# Editing a nanobody against a sigma factor 70 region 4 domain protein

The surface covered by the nanobody was helical, with glutamates, lysines and arginines set among leucines and aromatic rings. It belonged to the RNA polymerase sigma factor 70 region 4 type 2 domain-containing protein from a Bacillota bacterium. Every structure and binding outcome here was predicted by computer, and none was measured.

Target sequence: MKVLKHIKKYVEGELFNYPIYKEALLQIKENTFLQQSANNLVPATKDKVPHPFLDRSTIRMEASISAIEDVLSILPEKYRRLIELRYFRSYKVGQVVDELDICVRNFFNYRDEAISFFAVRFGLI

Starting nanobody (VHH): QVQLQESGGGLVQAGGSLRLSCAASGSFTFFYGMTWYRQAPGKQREWVATMYNSGNTKYASSVEGRFTLSRDNAKNTVYLQMNSLKPEDTAVYYCNLRGVLSEYWGQGTQVTVSS

Predicted structure:
């Protein structure tokens, strides 16, 4: 399936942002860890988790993460490894093809096939 | 499969130092966080420190300034340098790794700080 260039760029942007979004959510989780221990003190009134977790950017970030993880859970391992190396670890194409022991042509073919799954999940095609 | 191997625990006198290691091996995957937790007898598990994929680090207030995370990406290993150790640092220390669809725990390594 051929994916339009601007859709491909949007999907790639979200994939590159994924590790940034996940780090932000992990930091949020760790800030609340003191509240979640079995007999921890909950300082909710003092720092009152202000609606930043309910603002539009947080909701959009969580939606992007959820959609990406849904696709990753059904992708074959070779595509998932390609996405993780290229976009989550920011490997250059040469590093990815060396790591996966594939040729550059297959890299782009697999990349484009994976992108189509993300585009469908994002509702873009 | 990812396997975690913790090492570097032991017995040390107060004011001493230890360096814990958490080495990840097996199928290569992406990890967005590598975290140390600790649990003393009769207490709840406590967050100690996290190294994020970015290389940024964050520490619990009880250890900040005394503990330092570092990593060796070639060995897939994160280190926790523990300086100026106190008896209250006595605990089993656990390494935790968070991947995209998975979470891994080490078996724990005992750290005992005597007076």
């Amino acid at each position: 399936m051929k994916v339009l260039k601007h859709i491909k760029k949007y999907v790639e942007g979200e994939l590159f942002n994924y590790p940034i979004y996940k780090e932000a959510l992990l930091q949020i989780k760790e800030n609340t860890f003191l509240q979640q221990s079995a007999n921890n003190l909950v300082p909710a009134t003092k720092d009152k988790v202000p609606h930043p977790f309910l603002d539009r950017s947080t909701i959009r970030m969580e939606a992007s993460i959820s959609a990406i993880e849904d696709v990753l859970s059904i992708l074959p391992e070779k595509y998932r490894r390609l996405i993780e190396l290229r976009y989550f670890r920011s490997y250059k194409v040469g590093q990815v093809v060396d790591e996966l022991d594939i040729c550059v042509r297959n890299f782009f073919n697999y990349r484009d096939e994976a992108i189509s799954f993300f585009a469908v999940r994002f509702g873009l095609i | 499969q990812v396997q975690l191997q913790e090492s570097g625990g032991g017995l040390v006198q107060a004011g001493g130092s230890l360096r814990l290691s958490c080495a990840a091996s097996g199928s290569f995957t992406f990890f967005y966080g590598m975290t140390w937790y600790r649990q003393a007898p009769g207490k709840q598990r406590e967050w100690v420190a996290t190294m994020y994929n970015s290389g940024n680090t964050k520490y619990a207030s009880s250890v900040e300034g005394r503990f330092t995370l570092s990593r060796d990406n070639a060995k897939n290993t994160v280190y926790l340098q523990m300086n100026s150790l106190k008896p209250e640092d006595t605990a089993v220390y656990y390494c935790n790794l968070r991947g995209v669809l998975s979470e891994y725990w080490g078996q724990g390594t005992q750290v005992t700080v005597s007076s």

Residues were numbered sequentially along each chain, without an antibody numbering scheme. Each variant was made from the best design so far and compared with it.

## 1. p.Tyr52Trp/p.Leu101Phe

Comment attached to p.Tyr52Trp/p.Leu101Phe: seemed to hurt predicted binding badly. In the starting binder, Tyr52 of CDR2 lay against target Glu23, Leu26 and Gln27 and hydrogen-bonded to Glu30, while Leu101 of CDR3 rested on target Leu72 and Ser73. With both enlarged, the nanobody could not be placed reliably. Neither edit could be blamed individually, and both were dropped.

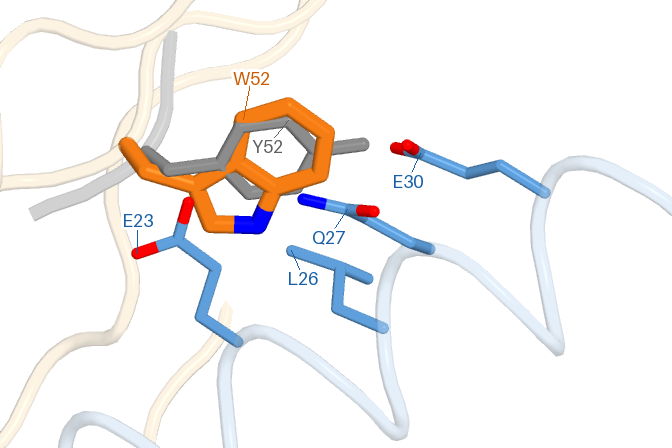
The p.Tyr52Trp edit is overlaid on the earlier pose, with the old side chain gray, the new one orange, and target Glu23, Leu26, Gln27 and Glu30 blue. In every panel, a dashed line is a polar contact in that particular model; the discussion ignores those that don't recur across predictions.

## 2. p.Phe30Trp/p.Tyr52Phe

Logged p.Phe30Trp/p.Tyr52Phe. Predicted affinity for the target: greatly worsened. Binder Phe30, in CDR1, had nestled among target Pro19, Glu84, Phe88 and Arg89. The variant enlarged that ring, removed the hydroxyl with which binder Tyr52 bonded to target Glu30, and gave no dependable complex. Either change might have been responsible, and neither was kept.

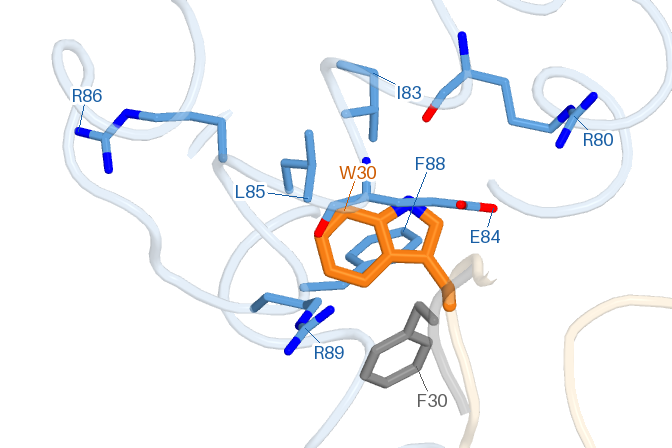
The p.Phe30Trp edit is overlaid on the earlier pose, near target residues including Glu84, Phe88 and Arg89.

## 3. p.Phe28His

Following p.Phe28His, the binder was expected to hold the target more tightly. Phe28 in CDR1 had only grazed target Arg89, whereas histidine lay against target Glu99 and hydrogen-bonded to it. A polar side chain probably suited this charged neighbourhood better than a largely unused hydrophobic ring. The edit was carried forward.

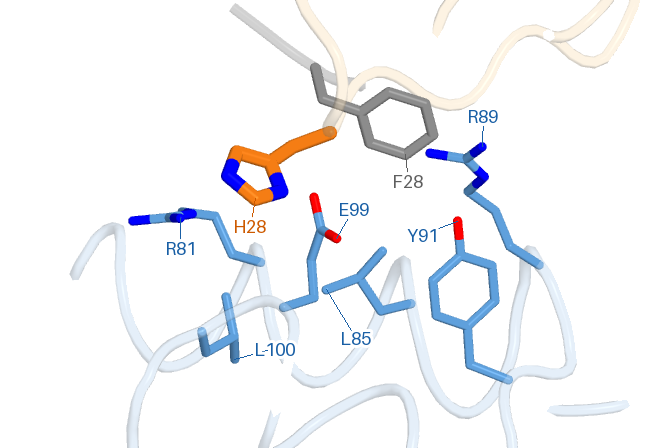
The p.Phe28His edit is shown with target residues including Arg81, Arg89 and Glu99.

## 4. p.Thr35Arg

Here p.Thr35Arg was examined, and modelled binding was sharply diminished by it. Binder Thr35, in CDR1, made only marginal contact with target Glu30, and arginine did no more despite its complementary charge. Elsewhere, the backbone of binder Ser54 gained a hydrogen bond to target Glu23, while binder Leu101 lost contact with target Glu69. The long side chain may have shifted how the nanobody sat. Threonine stayed.

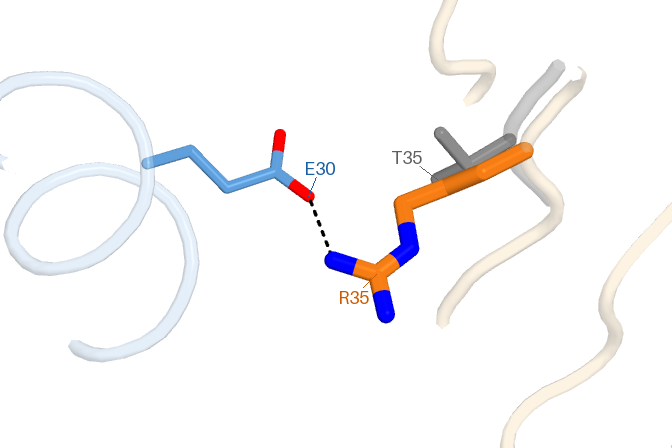
The p.Thr35Arg edit is shown beside target Glu30.

## 5. p.Ser54Arg/p.Val100Ser

Per the model, p.Ser54Arg/p.Val100Ser probably boosted affinity for the target. In CDR2, Arg54 replaced serine's hydrogen bond to target Glu23 with a salt bridge. In CDR3, Val100 had leaned on target Tyr18, Glu84 and Phe88. Serine still touched Tyr18, bonded to it through the backbone, and also hydrogen-bonded to Glu84.

Binder Thr29 meanwhile settled against target Glu84 and Leu85 and gained a backbone hydrogen bond to target Arg89. Both edits offered plausible partners for acidic residues, but this variant could not separate their contributions. Both were carried forward.

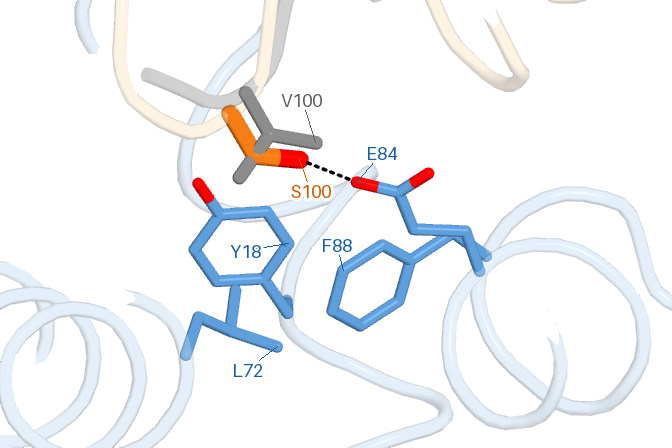
The p.Val100Ser edit is shown with target Tyr18, Leu72, Glu84 and Phe88.

## 6. p.Asn56Arg

Per the model, binding after p.Asn56Arg moved downward relative to the best design so far. Asn56 in CDR2 had hydrogen-bonded to target Glu23, while arginine merely brushed target Gln27. The compact amide seemed to fit this spot better than a long, flexible cation, and it was retained.

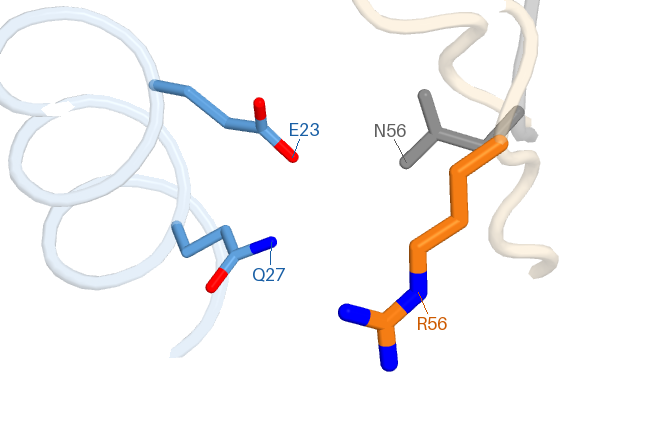
The p.Asn56Arg edit is shown with target Glu23 and Gln27.

## 7. p.Tyr32Lys/p.Ser100Thr

Comment attached to p.Tyr32Lys/p.Ser100Thr: seemed to hurt computed binding severely. Lysine removed the CDR1 ring that had covered target Lys22 and Leu26, and could have brought like charges together. Threonine added a methyl branch where binder Ser100 met target Tyr18 and Glu84. No trustworthy arrangement emerged to show which mattered more, and the pair was discarded.

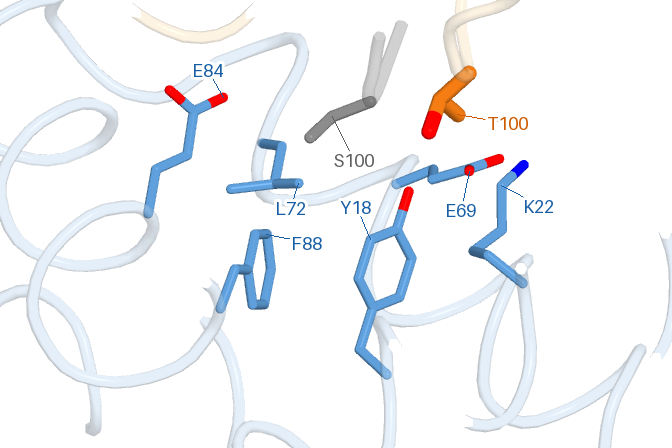
The p.Ser100Thr edit is overlaid on the earlier pose, among target residues including Tyr18, Glu84 and Phe88.

## 8. p.Arg98Phe

Logged p.Arg98Phe. Computed affinity for the target: much worse. Arg98 in CDR3 had rested on target Leu26, close to the like charge of target Lys29. Phenylalanine removed that charge and spread across target Lys22, Leu25 and Leu26. The backbones of binder Gly99 and Ser100 also gained hydrogen bonds to target Lys22.

In CDR1, however, Tyr32 took over from Phe30 against target Pro19, and binder Thr29 lost both its contact with target Leu85 and its backbone bond to Arg89. The local gains may have come at the cost of CDR1's fit. Arginine stayed.

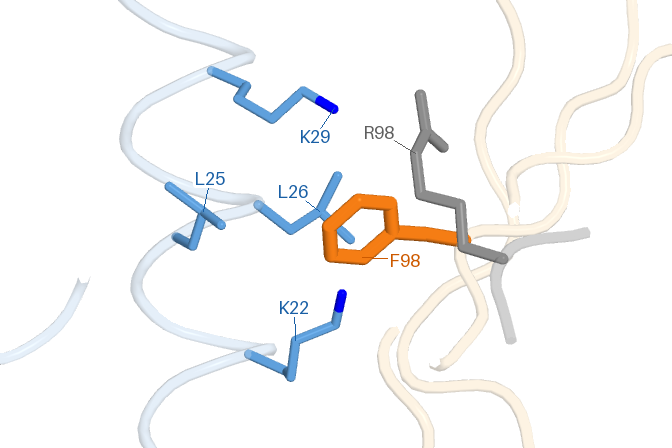
The p.Arg98Phe edit is shown with target Lys22, Leu25, Leu26 and Lys29.

## 9. p.Tyr52Lys/p.Asn53Ser

Following p.Tyr52Lys/p.Asn53Ser, the nanobody was predicted to bind far less tightly, and its position on the target became uncertain. In CDR2, Asn53 had only skimmed target Phe88 and Arg89, whereas binder Tyr52 had lain along the helix and bonded to target Glu30. Losing the tyrosine was therefore the likelier cause, even with glutamates nearby to attract lysine, though the pairing left this unproven. Neither edit was kept.

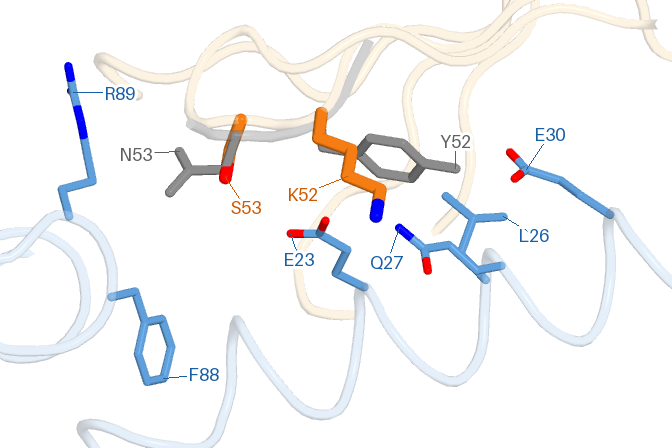
The p.Tyr52Lys/p.Asn53Ser edits are overlaid on the earlier pose, with target Glu23, Leu26, Gln27, Glu30, Phe88 and Arg89.

## 10. p.Ser100Val

Here p.Ser100Val was examined, and predicted binding was diminished by it. The restored CDR3 valine touched target Tyr18 and Phe88 but lacked the hydrogen bonds to Tyr18 and Glu84. Binder Thr29 lost its hold on target Leu85 and Arg89, and binder Arg54 lost its salt bridge to target Glu23.

This reversal isolated one half of variant 5 and indicated that serine contributed, perhaps by letting the other loops seat well. Ser100 was retained.

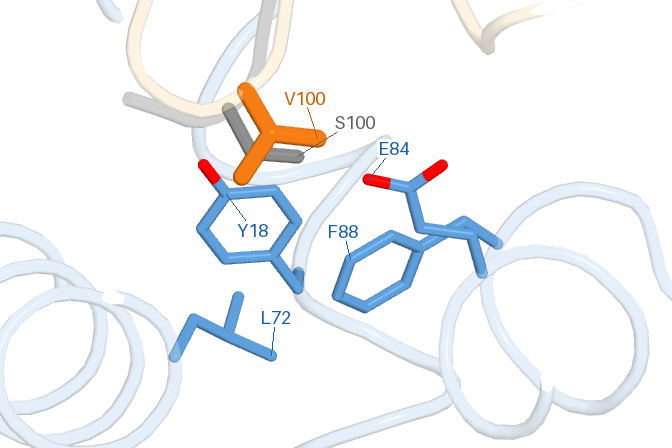
The p.Ser100Val edit is shown with target Tyr18, Leu72, Glu84 and Phe88.

## 11. p.Tyr52Trp

Per the model, p.Tyr52Trp alone probably lowered affinity a great deal. No reliable complex was obtained, so this CDR2 edit was enough to reproduce the result of variant 1. Tryptophan remained aromatic, but its larger ring presumably could not both lie along target Glu23, Leu26 and Gln27 and replace the hydroxyl's bond to Glu30. Tyrosine stayed.

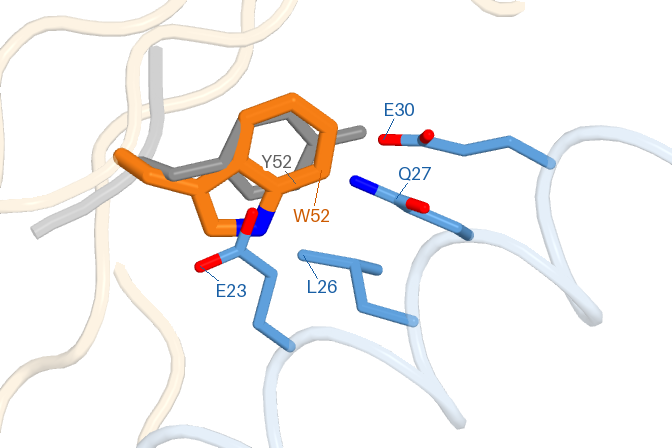
The p.Tyr52Trp edit is overlaid on the earlier pose, beside target Glu23, Leu26, Gln27 and Glu30.

## 12. p.Lys58Ser

Per the model, binding after p.Lys58Ser moved steeply downward from the best design so far. Lys58 in CDR2 had formed a salt bridge with target Glu30 and a hydrogen bond to target Asn31. With serine, the binder found no convincing placement. A short, neutral side chain probably lacked both the reach and the charge for this site, and lysine was kept.

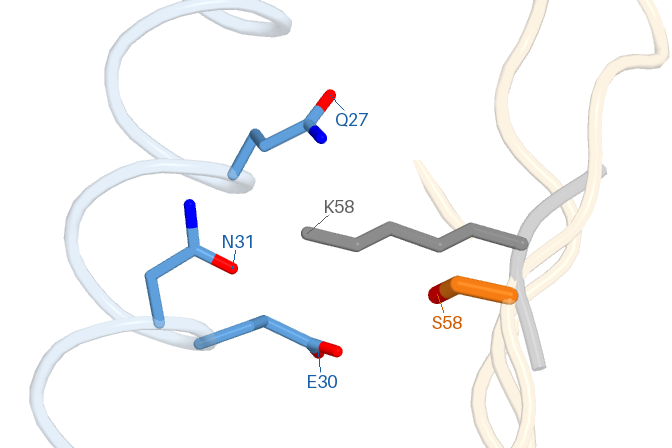
The p.Lys58Ser edit is shown with target Gln27, Glu30 and Asn31.

## 13. p.Leu101Ile

Comment attached to p.Leu101Ile: seemed to hurt modelled binding greatly. Leu101 in CDR3 had fitted against target Glu69, Leu72 and Ser73. Isoleucine no longer reached Ser73, and binder Thr29 lost contact with target Glu84. Since the two side chains are isomers, shape was the likely issue, although these modest contact changes hardly explained so large a drop. Leucine stayed.

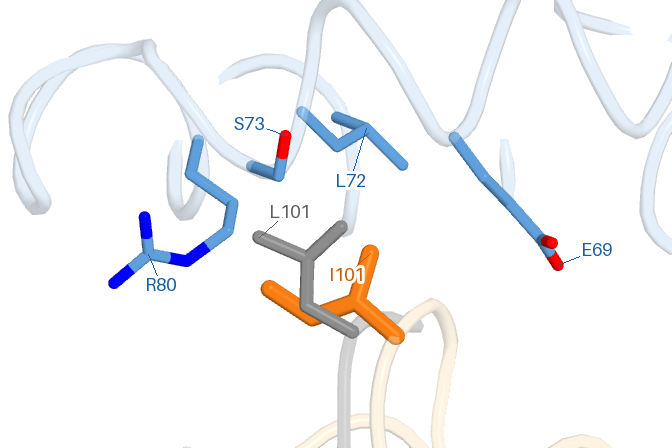
The p.Leu101Ile edit is shown with target Glu69, Leu72, Ser73 and Arg80.

## 14. p.His28Glu

Logged p.His28Glu. Predicted affinity for the target: improved. By this stage, His28 in CDR1 no longer held a consistent contact with the target. Glutamate sat near target Glu84, a pairing of like charges that would ordinarily be unfavorable, so the contacts did not explain the gain. The edit was carried forward.

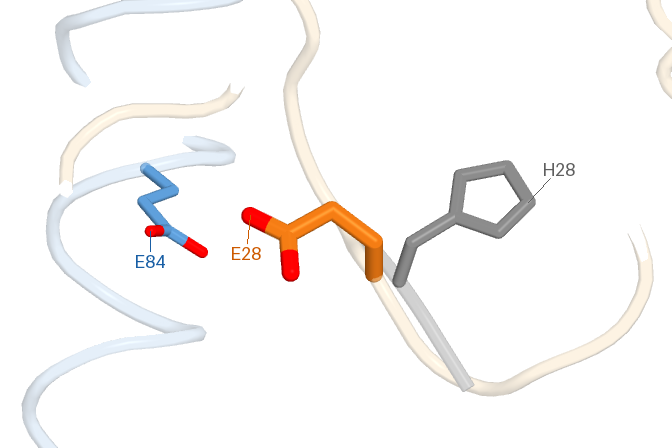
The p.His28Glu edit is shown beside target Glu84.

## 15. p.Tyr52Leu

Following p.Tyr52Leu, the binder was expected to hold the target much less tightly. Leucine still touched target Glu23 and Gln27, but gave up Leu26 and both the packing and the hydrogen bond at Glu30.

Neighbouring CDR2 contacts changed too. Binder Asn53 traded its bond to the backbone of target Phe88 for one from its own backbone to target Glu23. Binder Asn56 lost its bond to that glutamate, and binder Lys58 lost its bond to the backbone of target Gln27. Tyrosine appeared to help position the whole loop, and it was retained.

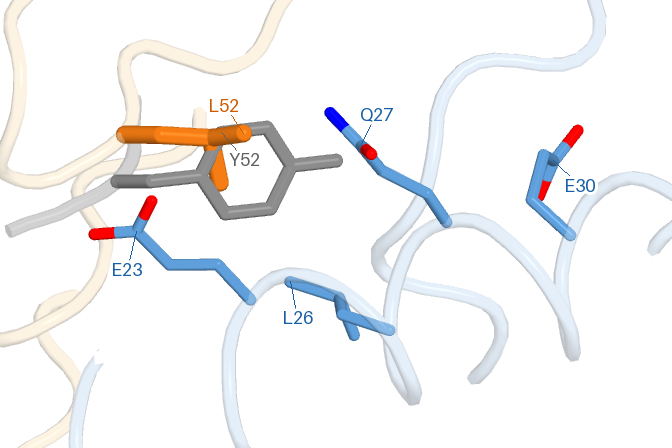
The p.Tyr52Leu edit is shown with target Glu23, Leu26, Gln27 and Glu30.

## 16. p.Asn56Arg

Here p.Asn56Arg was examined again, now in the binder carrying Glu28, and computed binding was strongly diminished by it. This time arginine replaced asparagine's hydrogen bond to target Glu23 with a salt bridge and also bonded to target Gln27. However, binder framework residue Tyr37 came away from target Phe33, and binder Lys58 lost its bond to the backbone of target Gln27. Accommodating arginine apparently cost more than its new contacts returned. Asparagine stayed.

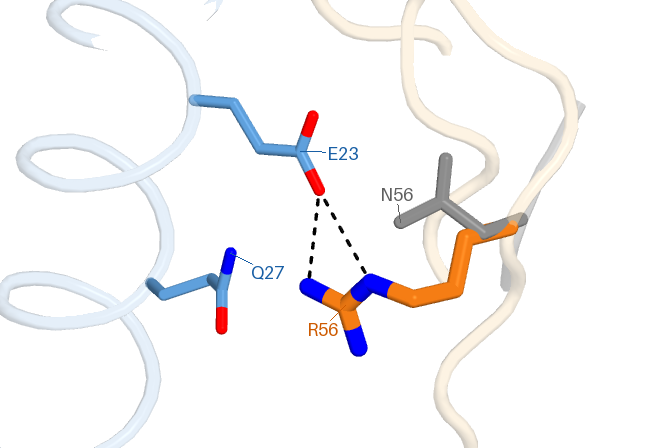
The p.Asn56Arg edit is shown near target Glu23 and Gln27.

## 17. p.Thr29Ile

Per the model, p.Thr29Ile probably lowered affinity by a wide margin. Thr29 in CDR1 had hydrogen-bonded to target Arg81, lain against Glu84 and Leu85, and bonded through its backbone to Arg89. The isoleucine variant could not be positioned with confidence. It kept threonine's branching but lost the hydroxyl and added bulk, suggesting that this site needed a small polar residue. The edit was dropped.

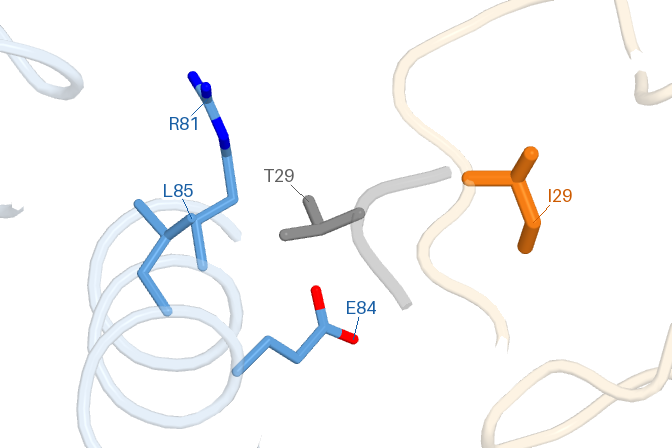
The p.Thr29Ile edit is shown with target Arg81, Glu84 and Leu85.

## The final design and what the predictions favored

The best design overall was variant 14, which differed from the start by p.Phe28Glu/p.Ser54Arg/p.Val100Ser. It was predicted to bind far better than the starting nanobody, and its interface was modelled with confidence.

Final sequence: QVQLQESGGGLVQAGGSLRLSCAASGSETFFYGMTWYRQAPGKQREWVATMYNRGNTKYASSVEGRFTLSRDNAKNTVYLQMNSLKPEDTAVYYCNLRGSLSEYWGQGTQVTVSS

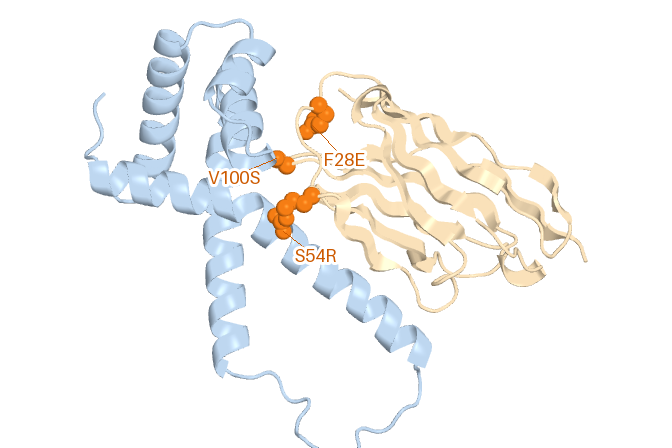
The whole final complex is shown with the target pale blue, the binder pale orange, and the side chains that differ from the start as orange spheres.

Along the target helix from Glu23 to Asn31, the predictions favored a CDR2 that combined a flat ring with well-placed polar groups. Binder Tyr52 supplied both packing and a hydroxyl for target Glu30, and every variant that replaced it fared far worse. Binder Lys58 gave the same glutamate a long, positive partner. Target Glu23 was served by a compact amide at binder position 56 and by arginine at 54, though the benefit of that arginine was never isolated.

Around target Tyr18 and Glu84, the predictions favored small hydroxyl-bearing residues, binder Ser100 and Thr29, over hydrophobic replacements. They preferred leucine to isoleucine at binder position 101, arginine to phenylalanine at 98, and a polar residue at 28, where glutamate did best for unexplained reasons. Binder Phe30, Tyr32, Tyr37 and Trp47 provided aromatic packing, and binder Thr50 bonded to target Glu30, but none of these was tested alone.

The predictions argued against stripping away the binder's polar anchors, and against putting arginine at positions 35 or 56 merely because a target glutamate lay nearby. They favored side chains that let all three loops stay seated over those that gained local contacts while loosening others.